The target is a DUF3343 domain-containing protein from Tissierellia.

Target sequence: MREEKYYIVILESKNHAVQLIYILENLGYKRFRLISAPCQIRAGCDFGIEFKNLSDLKIIKNETNRLNTKIKGIYSIERKNKKKIIRKLNHLI

Starting binder sequence: SYRDFFSAALIRHFQRLVRREARRRGRRLSDRQVRRTAARFLERVVREAGRRALYEFLLDAGFDVVPLN

Predicted structure:
């Protein structure tokens, strides 16, 4: 839910993010979502992989390595007191 | 349509992935099936992936932002 804590991985390329989501769905994972900039502002510019449990980062890392691409950034997003708090977790790359 | 958001090169690269993943699962796809599978998936991606929050997030994180076309 948008009101809870969740995580986003940004890959070096939006092409790889699209491929990663396809692979994850083919492996049977239904809890990963592709997100991007809104169409009215910036259509198809960058994509991120949204997930709720940080333990799932291992799955993303494994499949990213198999695509011969790299994670560009890892972030947590948390809604607290009606405000969005974004933290950079790049030490976890 | 999704062709407005993805280059022809990206679409061809994704089609190769579709064929590769099908072969890994023991399935043969014709060229038409590969094109149809890729089109359906990429259309869904465009339909579902427009989120303002990601754009604001990228701005806050200091990524370069490309203007809308």

All structures and outcomes here come from prediction rather than measurement.

The first step changes valine 45 to threonine and alanine 49 to arginine in the binder's second helix. Their original contacts are unknown because the starting design, our baseline, cannot be placed reliably on the target. Following these substitutions, the target is predicted to be bound less well. The variant's position is also uncertain, so contacts offer no explanation.

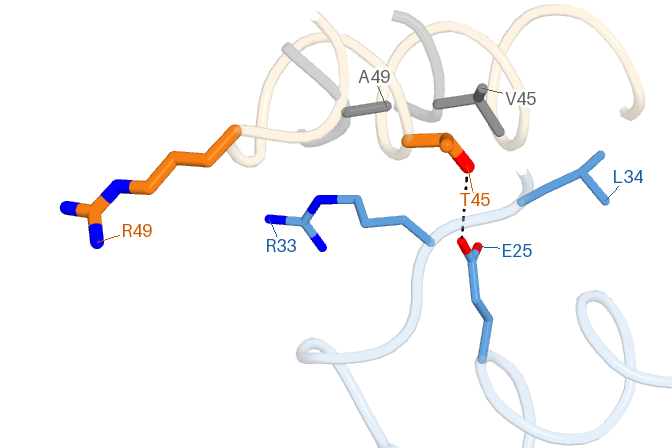
Binder alanine 49 to arginine and valine 45 to threonine, with old side chains gray, new ones orange, and target Glu25, Arg33 and Leu34 blue. These views use one predicted model apiece and draw its polar contacts as dashes; a bond that most other predictions lack is treated as absent in the text.

The second step changes phenylalanine 6 to asparagine in the binder's opening loop and arginine 25 to tryptophan in its first helix. Next to the baseline, this variant is expected to bind worse. It has no dependable pose to show which substitution matters.

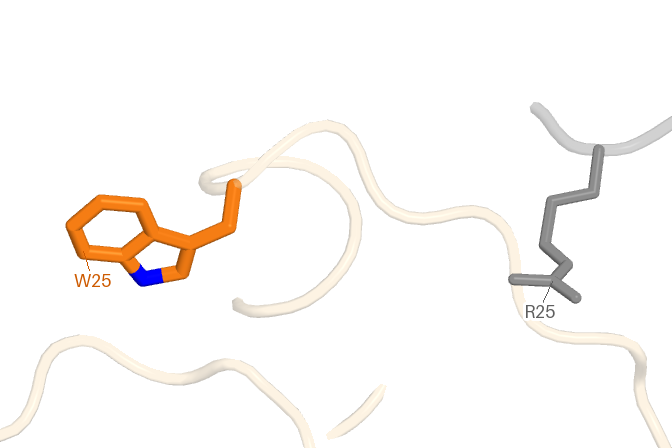
Binder arginine 25 to tryptophan, with no target residue nearby.

Introduce phenylalanine 41 to threonine and aspartate 60 to asparagine, both in the second helix, and you get a decline in predicted binding. Losing either an aromatic ring or a negative charge could be responsible.

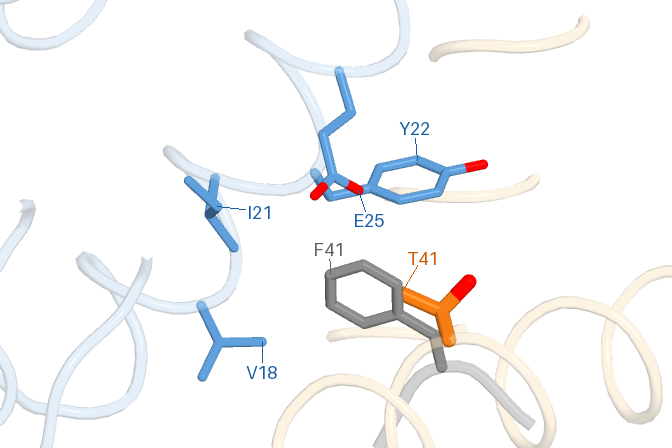
Binder phenylalanine 41 to threonine, beside target Val18, Ile21, Tyr22 and Glu25.

Now change leucine 54 to tyrosine in the second helix and leucine 68 to phenylalanine in the tail. Following this pair, the target is expected to be bound about as well as before. The added rings bring no reliable pose, and neither is kept.

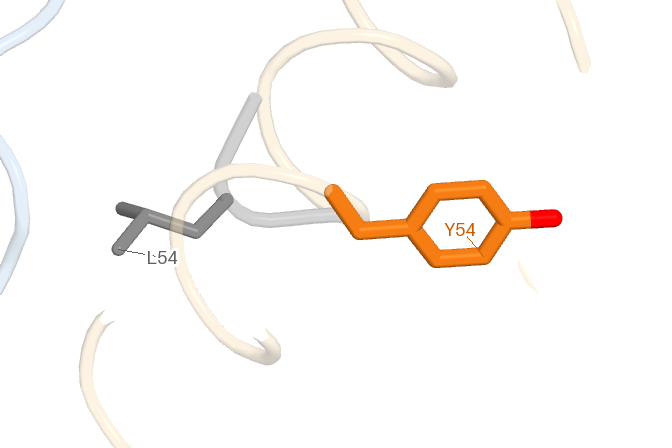
Binder leucine 54 to tyrosine, with no target residue in range.

This step combines phenylalanine 41 to serine and alanine 53 to valine in the second helix with aspartate 64 to histidine in the tail. Compared with the baseline, the variant binds worse in the model. Phe41 is again removed, although its effect cannot be separated from the others.

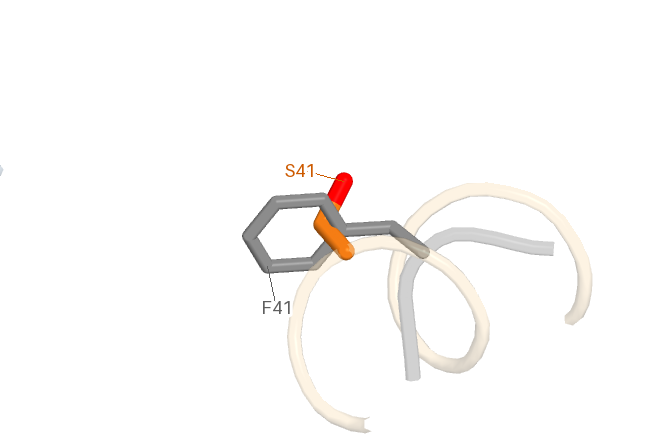
Binder phenylalanine 41 to serine, with no target residue close enough to draw.

Make phenylalanine 41 to tryptophan and leucine 58 to histidine, both in the second helix, and the result is weaker predicted binding. A larger ring may be no replacement for Phe41, or the more polar histidine may be unwelcome.

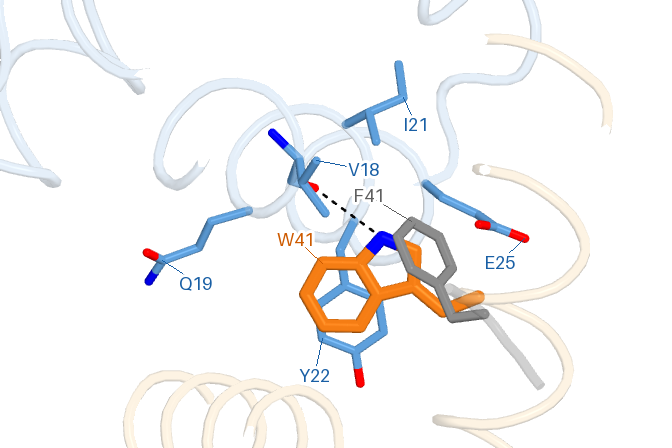
Binder phenylalanine 41 to tryptophan, with target Val18, Gln19, Ile21, Tyr22 and Glu25.

In the same helix, change alanine 49 to tyrosine and leucine 54 to proline. After these substitutions, modelled binding is about level with the baseline, which stays. Proline usually disrupts a helix, but a tie between two uncertainly placed designs says little about tolerance.

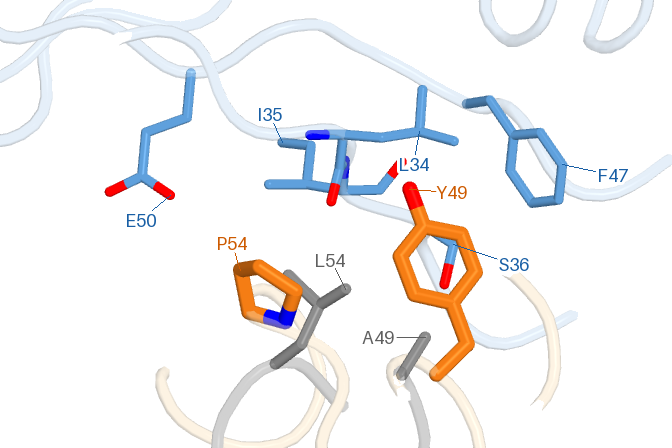
Binder leucine 54 to proline and alanine 49 to tyrosine, with target Leu34, Ile35, Ser36, Phe47 and Glu50.

Next come phenylalanine 41 to arginine, leucine 54 to alanine and leucine 68 to aspartate. Against the baseline, this variant is predicted to bind worse. It gives up three large hydrophobic side chains, which could cost packing within the binder or against the target.

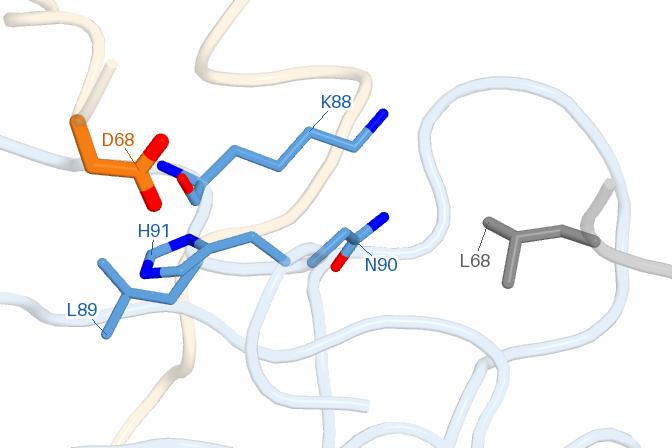
Binder leucine 68 to aspartate, with target Lys88, Leu89, Asn90 and His91.

Introduce phenylalanine 41 to valine and arginine 51 to leucine in the second helix, and computed binding declines. Valine keeps position 41 hydrophobic, so that property alone may be insufficient, though Leu51 could also be the cause.

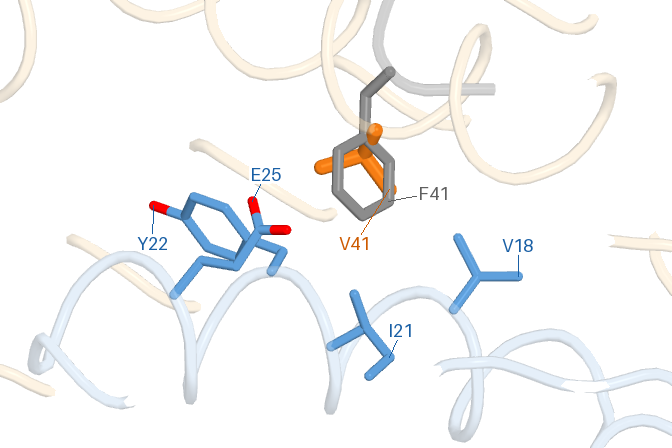
Binder phenylalanine 41 to valine, beside target Val18, Ile21, Tyr22 and Glu25.

Now combine phenylalanine 6 to threonine in the opening loop with alanine 49 to serine and arginine 52 to tyrosine in the second helix. Following these changes, the target is expected to be bound more weakly. There are still no trustworthy contacts to explain why, and the starting design remains the baseline.

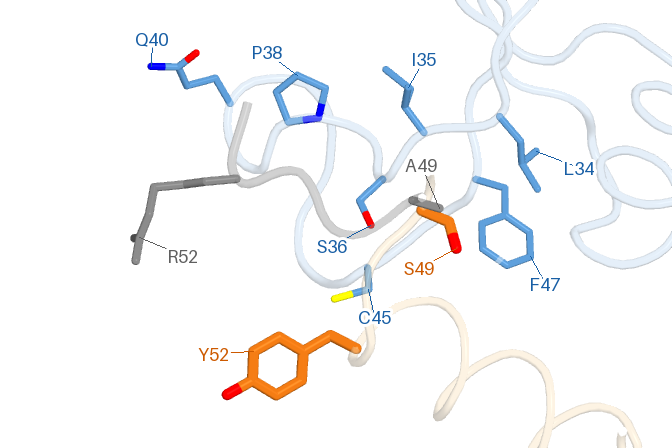
Binder alanine 49 to serine and arginine 52 to tyrosine, with target residues including Leu34, Ile35, Ser36 and Phe47.

The next step changes arginine 25 to lysine and alanine 49 to leucine, one in each helix and neither with known contacts. Next to the baseline, the variant is predicted to bind better, and it becomes the new baseline. The binder now takes a definite pose. Lys25 hydrogen-bonds to the backbone of target Asn26, while Leu49 rests against target Leu34, Ile35, Ser36 and Phe47. Leucine plausibly covers this largely hydrophobic strand surface better than alanine can, but either substitution could underlie the gain.

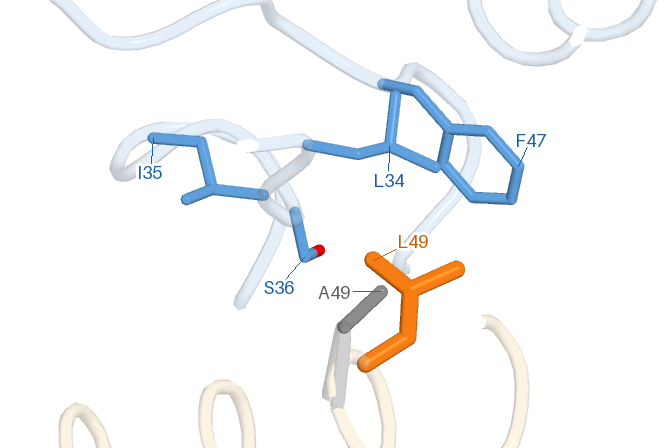
Binder alanine 49 to leucine, with target Leu34, Ile35, Ser36 and Phe47.

From here, change leucine 49 to alanine, tyrosine 55 to arginine and leucine 68 to aspartate. Leu49 covers the strand patch, Tyr55 in the second helix has no consistent partner, and Leu68 grazes target Ile85. Introduce all three and you get little shift in predicted binding, so the baseline holds. The binder moves: Ala49 still meets target Leu34 and Ile35, Ala53 reaches target Ser36, and Asp68 forms a backbone-to-backbone hydrogen bond with target Lys88. These new contacts may compensate for the smaller side chain at 49.

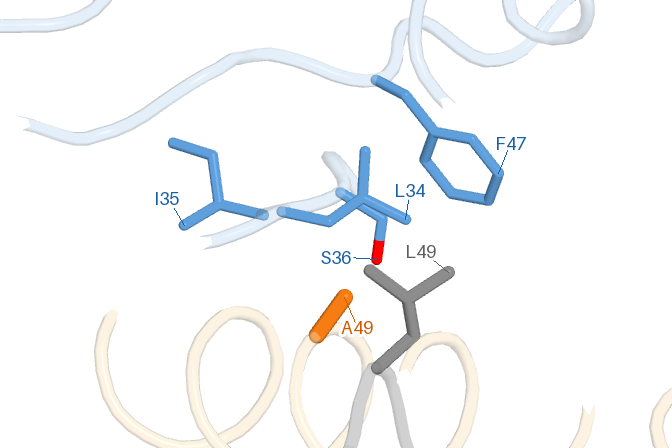
Binder leucine 49 to alanine, with target Leu34, Ile35, Ser36 and Phe47.

Consider phenylalanine 6 to tyrosine, phenylalanine 41 to alanine and valine 66 to leucine. Phe6 lies against target Val18 and Phe47, Phe41 meets target Ile21 and Tyr22, and Val66 in the tail makes no lasting contact. Following these substitutions, the target is predicted to be bound far less well. The defined pose is lost, probably because two hydrophobic contacts are disturbed together, one by an added hydroxyl and one by removal of the ring.

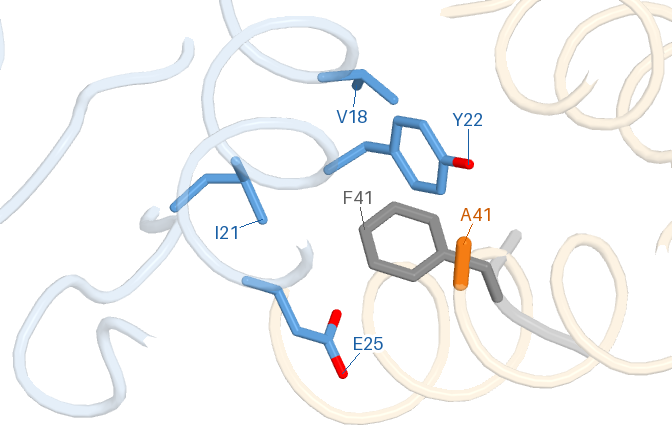
Binder phenylalanine 41 to alanine, beside target Val18, Ile21, Tyr22 and Glu25.

This step changes leucine 54 to arginine and glutamate 56 to aspartate in the second helix, plus valine 66 to proline. Of the old residues, only Glu56 reaches the target, brushing its Lys84. Beside the baseline, this variant binds far better in the model, and all three substitutions carry forward. The pose shifts, yet Arg54 and Asp56 have no steady partners and Pro66 only skims target Gln40. The contacts do not explain the gain. A stiffer tail or a more polar helix surface might contribute.

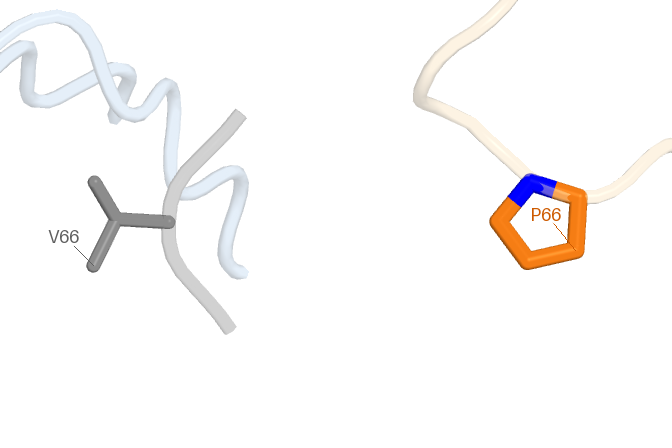
Binder valine 66 to proline, with no target residue close enough to draw.

Now change phenylalanine 6 to asparagine and, in the second helix, leucine 42 to phenylalanine. Phe6 sits on target Val18 and Phe47, while Leu42 just reaches that same valine. Make both substitutions and you get a steep decline in predicted binding. The binder can no longer be placed reliably. Small, polar asparagine is probably a poor match for this hydrophobic patch, and the extra bulk at 42 may also interfere.

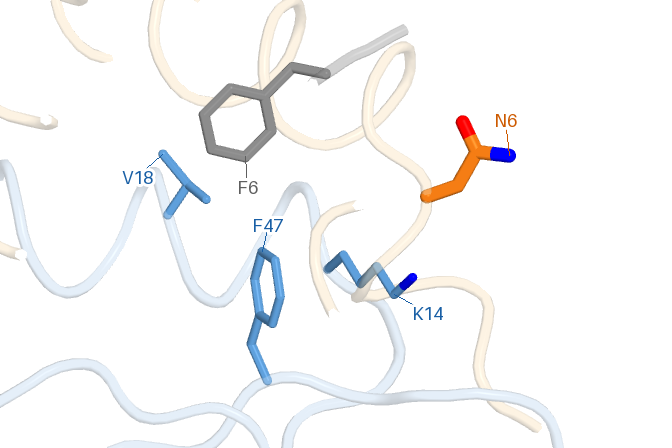
Binder phenylalanine 6 to asparagine, overlaid on the baseline pose with target Lys14, Val18 and Phe47.

Pair phenylalanine 6 to asparagine instead with proline 66 to isoleucine, replacing the ring on target Val18 and Phe47 and the proline near target Gln40. After these changes, the target is expected to be bound more weakly than by the baseline. Neither new residue holds a contact. In a shifted pose, binder Phe5 meets target Val18, His13 hydrogen-bonds to target Gln19, and Arg24 leans on target Leu27. These contacts apparently do not make up for what is lost.

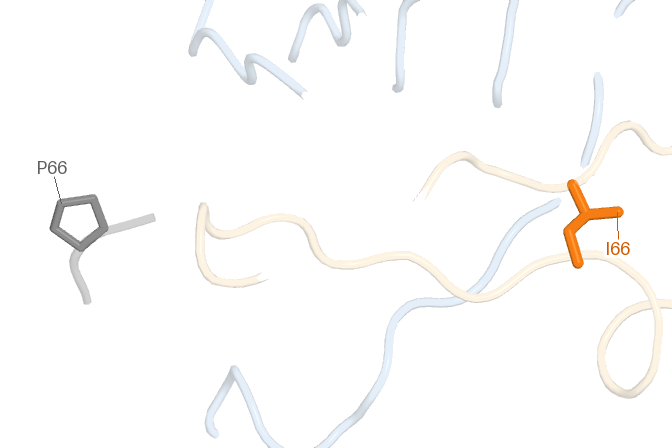
Binder proline 66 to isoleucine, with no target residue nearby.

Next are histidine 13 to aspartate and leucine 49 to isoleucine. His13, in the first helix, lightly touches target Asn15 and Gln19, and Leu49 covers target Leu34, Ile35, Ser36 and Phe47. Next to the baseline, the variant is predicted to bind far better, and it takes over as baseline. Asp13 hydrogen-bonds to target Asn15, and Ile49 settles on target Leu34 and Phe47. As the pose adjusts, binder Arg52 and Tyr55 gain hydrogen bonds to target Tyr6 and Arg2 respectively, though Asp56 approaches the like-charged target Glu4. Aspartate is a good hydrogen-bond acceptor, and isoleucine's branching may seat the helix differently, but their contributions cannot be separated.

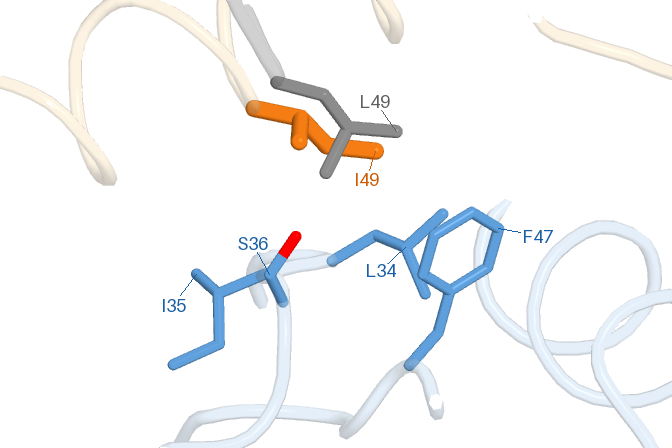
Binder leucine 49 to isoleucine, with target Leu34, Ile35, Ser36 and Phe47.

Now change leucine 59 to phenylalanine, aspartate 60 to glutamate and proline 66 to tyrosine. In the second helix, Leu59 nestles against target Met1, Arg2 and Arg79, and Asp60 forms salt bridges with target Arg79 and Lys84. Pro66 grazes target Arg2. Introduce the three and predicted binding falls sharply. Phe59 only brushes target Ile41, Glu60 keeps just the Lys84 bridge, and Tyr66 finds no stable partner. The binder shifts, gaining contacts along target Leu34 to Ser36, but Phe41 loses target Glu25 and Arg52 loses target Tyr6 and Glu50. The larger side chains may push this end of the helix out of alignment.

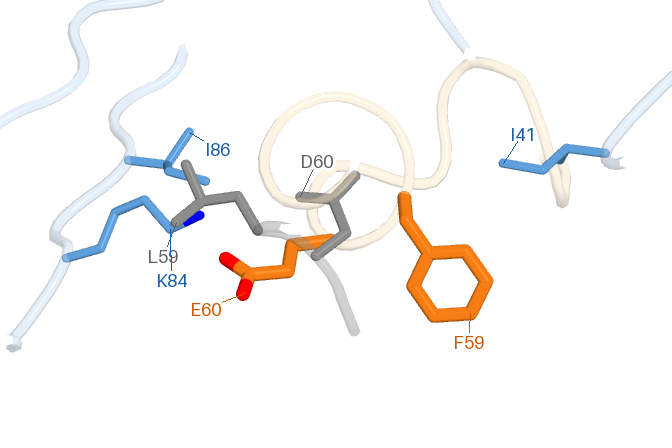
Binder leucine 59 to phenylalanine and aspartate 60 to glutamate, with target Ile41, Lys84 and Ile86.

The best design overall carries Asp13, Lys25, Ile49, Arg54, Asp56 and Pro66. Its interface is modelled with confidence, and it is predicted to bind far better than the starting design.

Final binder sequence: SYRDFFSAALIRDFQRLVRREARRKGRRLSDRQVRRTAARFLERVVREIGRRARYDFLLDAGFDVPPLN

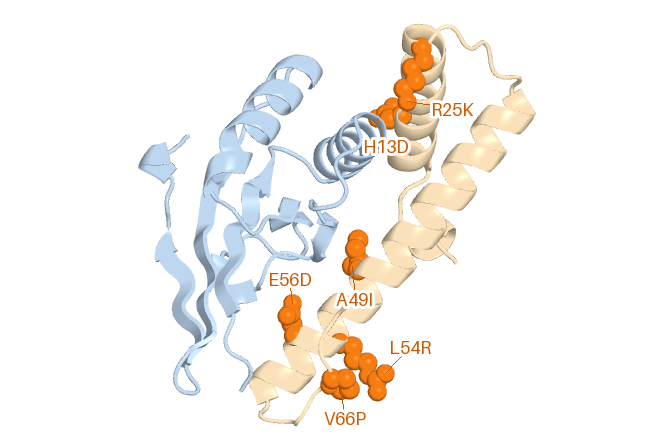
The final complex, with the target pale blue, the binder pale orange and side chains that differ from the start as orange spheres.

For this target, the predictions favor a hydrophobic center with polar contacts around it. Keep binder Phe6 against target Val18 and Phe47, and Phe41 against target Ile21, Tyr22 and Glu25. Every variant replacing either ring fares worse, though always alongside other substitutions. Binder Phe14, Leu17 and Val18 add nonpolar cover around target Tyr22, and an aliphatic residue at 49, isoleucine in the best design, suits target Leu34 and Phe47.

Around that center, the favored design pairs Asp13 with target Asn15, Arg44 with target Glu25, Arg52 with target Tyr6 and Glu50, and Asp60 with target Arg79 and Lys84, beside the packing of binder Leu59. Arg54, Asp56 and Pro66 are favored as a group, for reasons that remain unclear. The predictions argue against more polar residues at binder position 6, against shrinking, enlarging or charging position 41, and against adding bulk at 59, 60 and 66 together.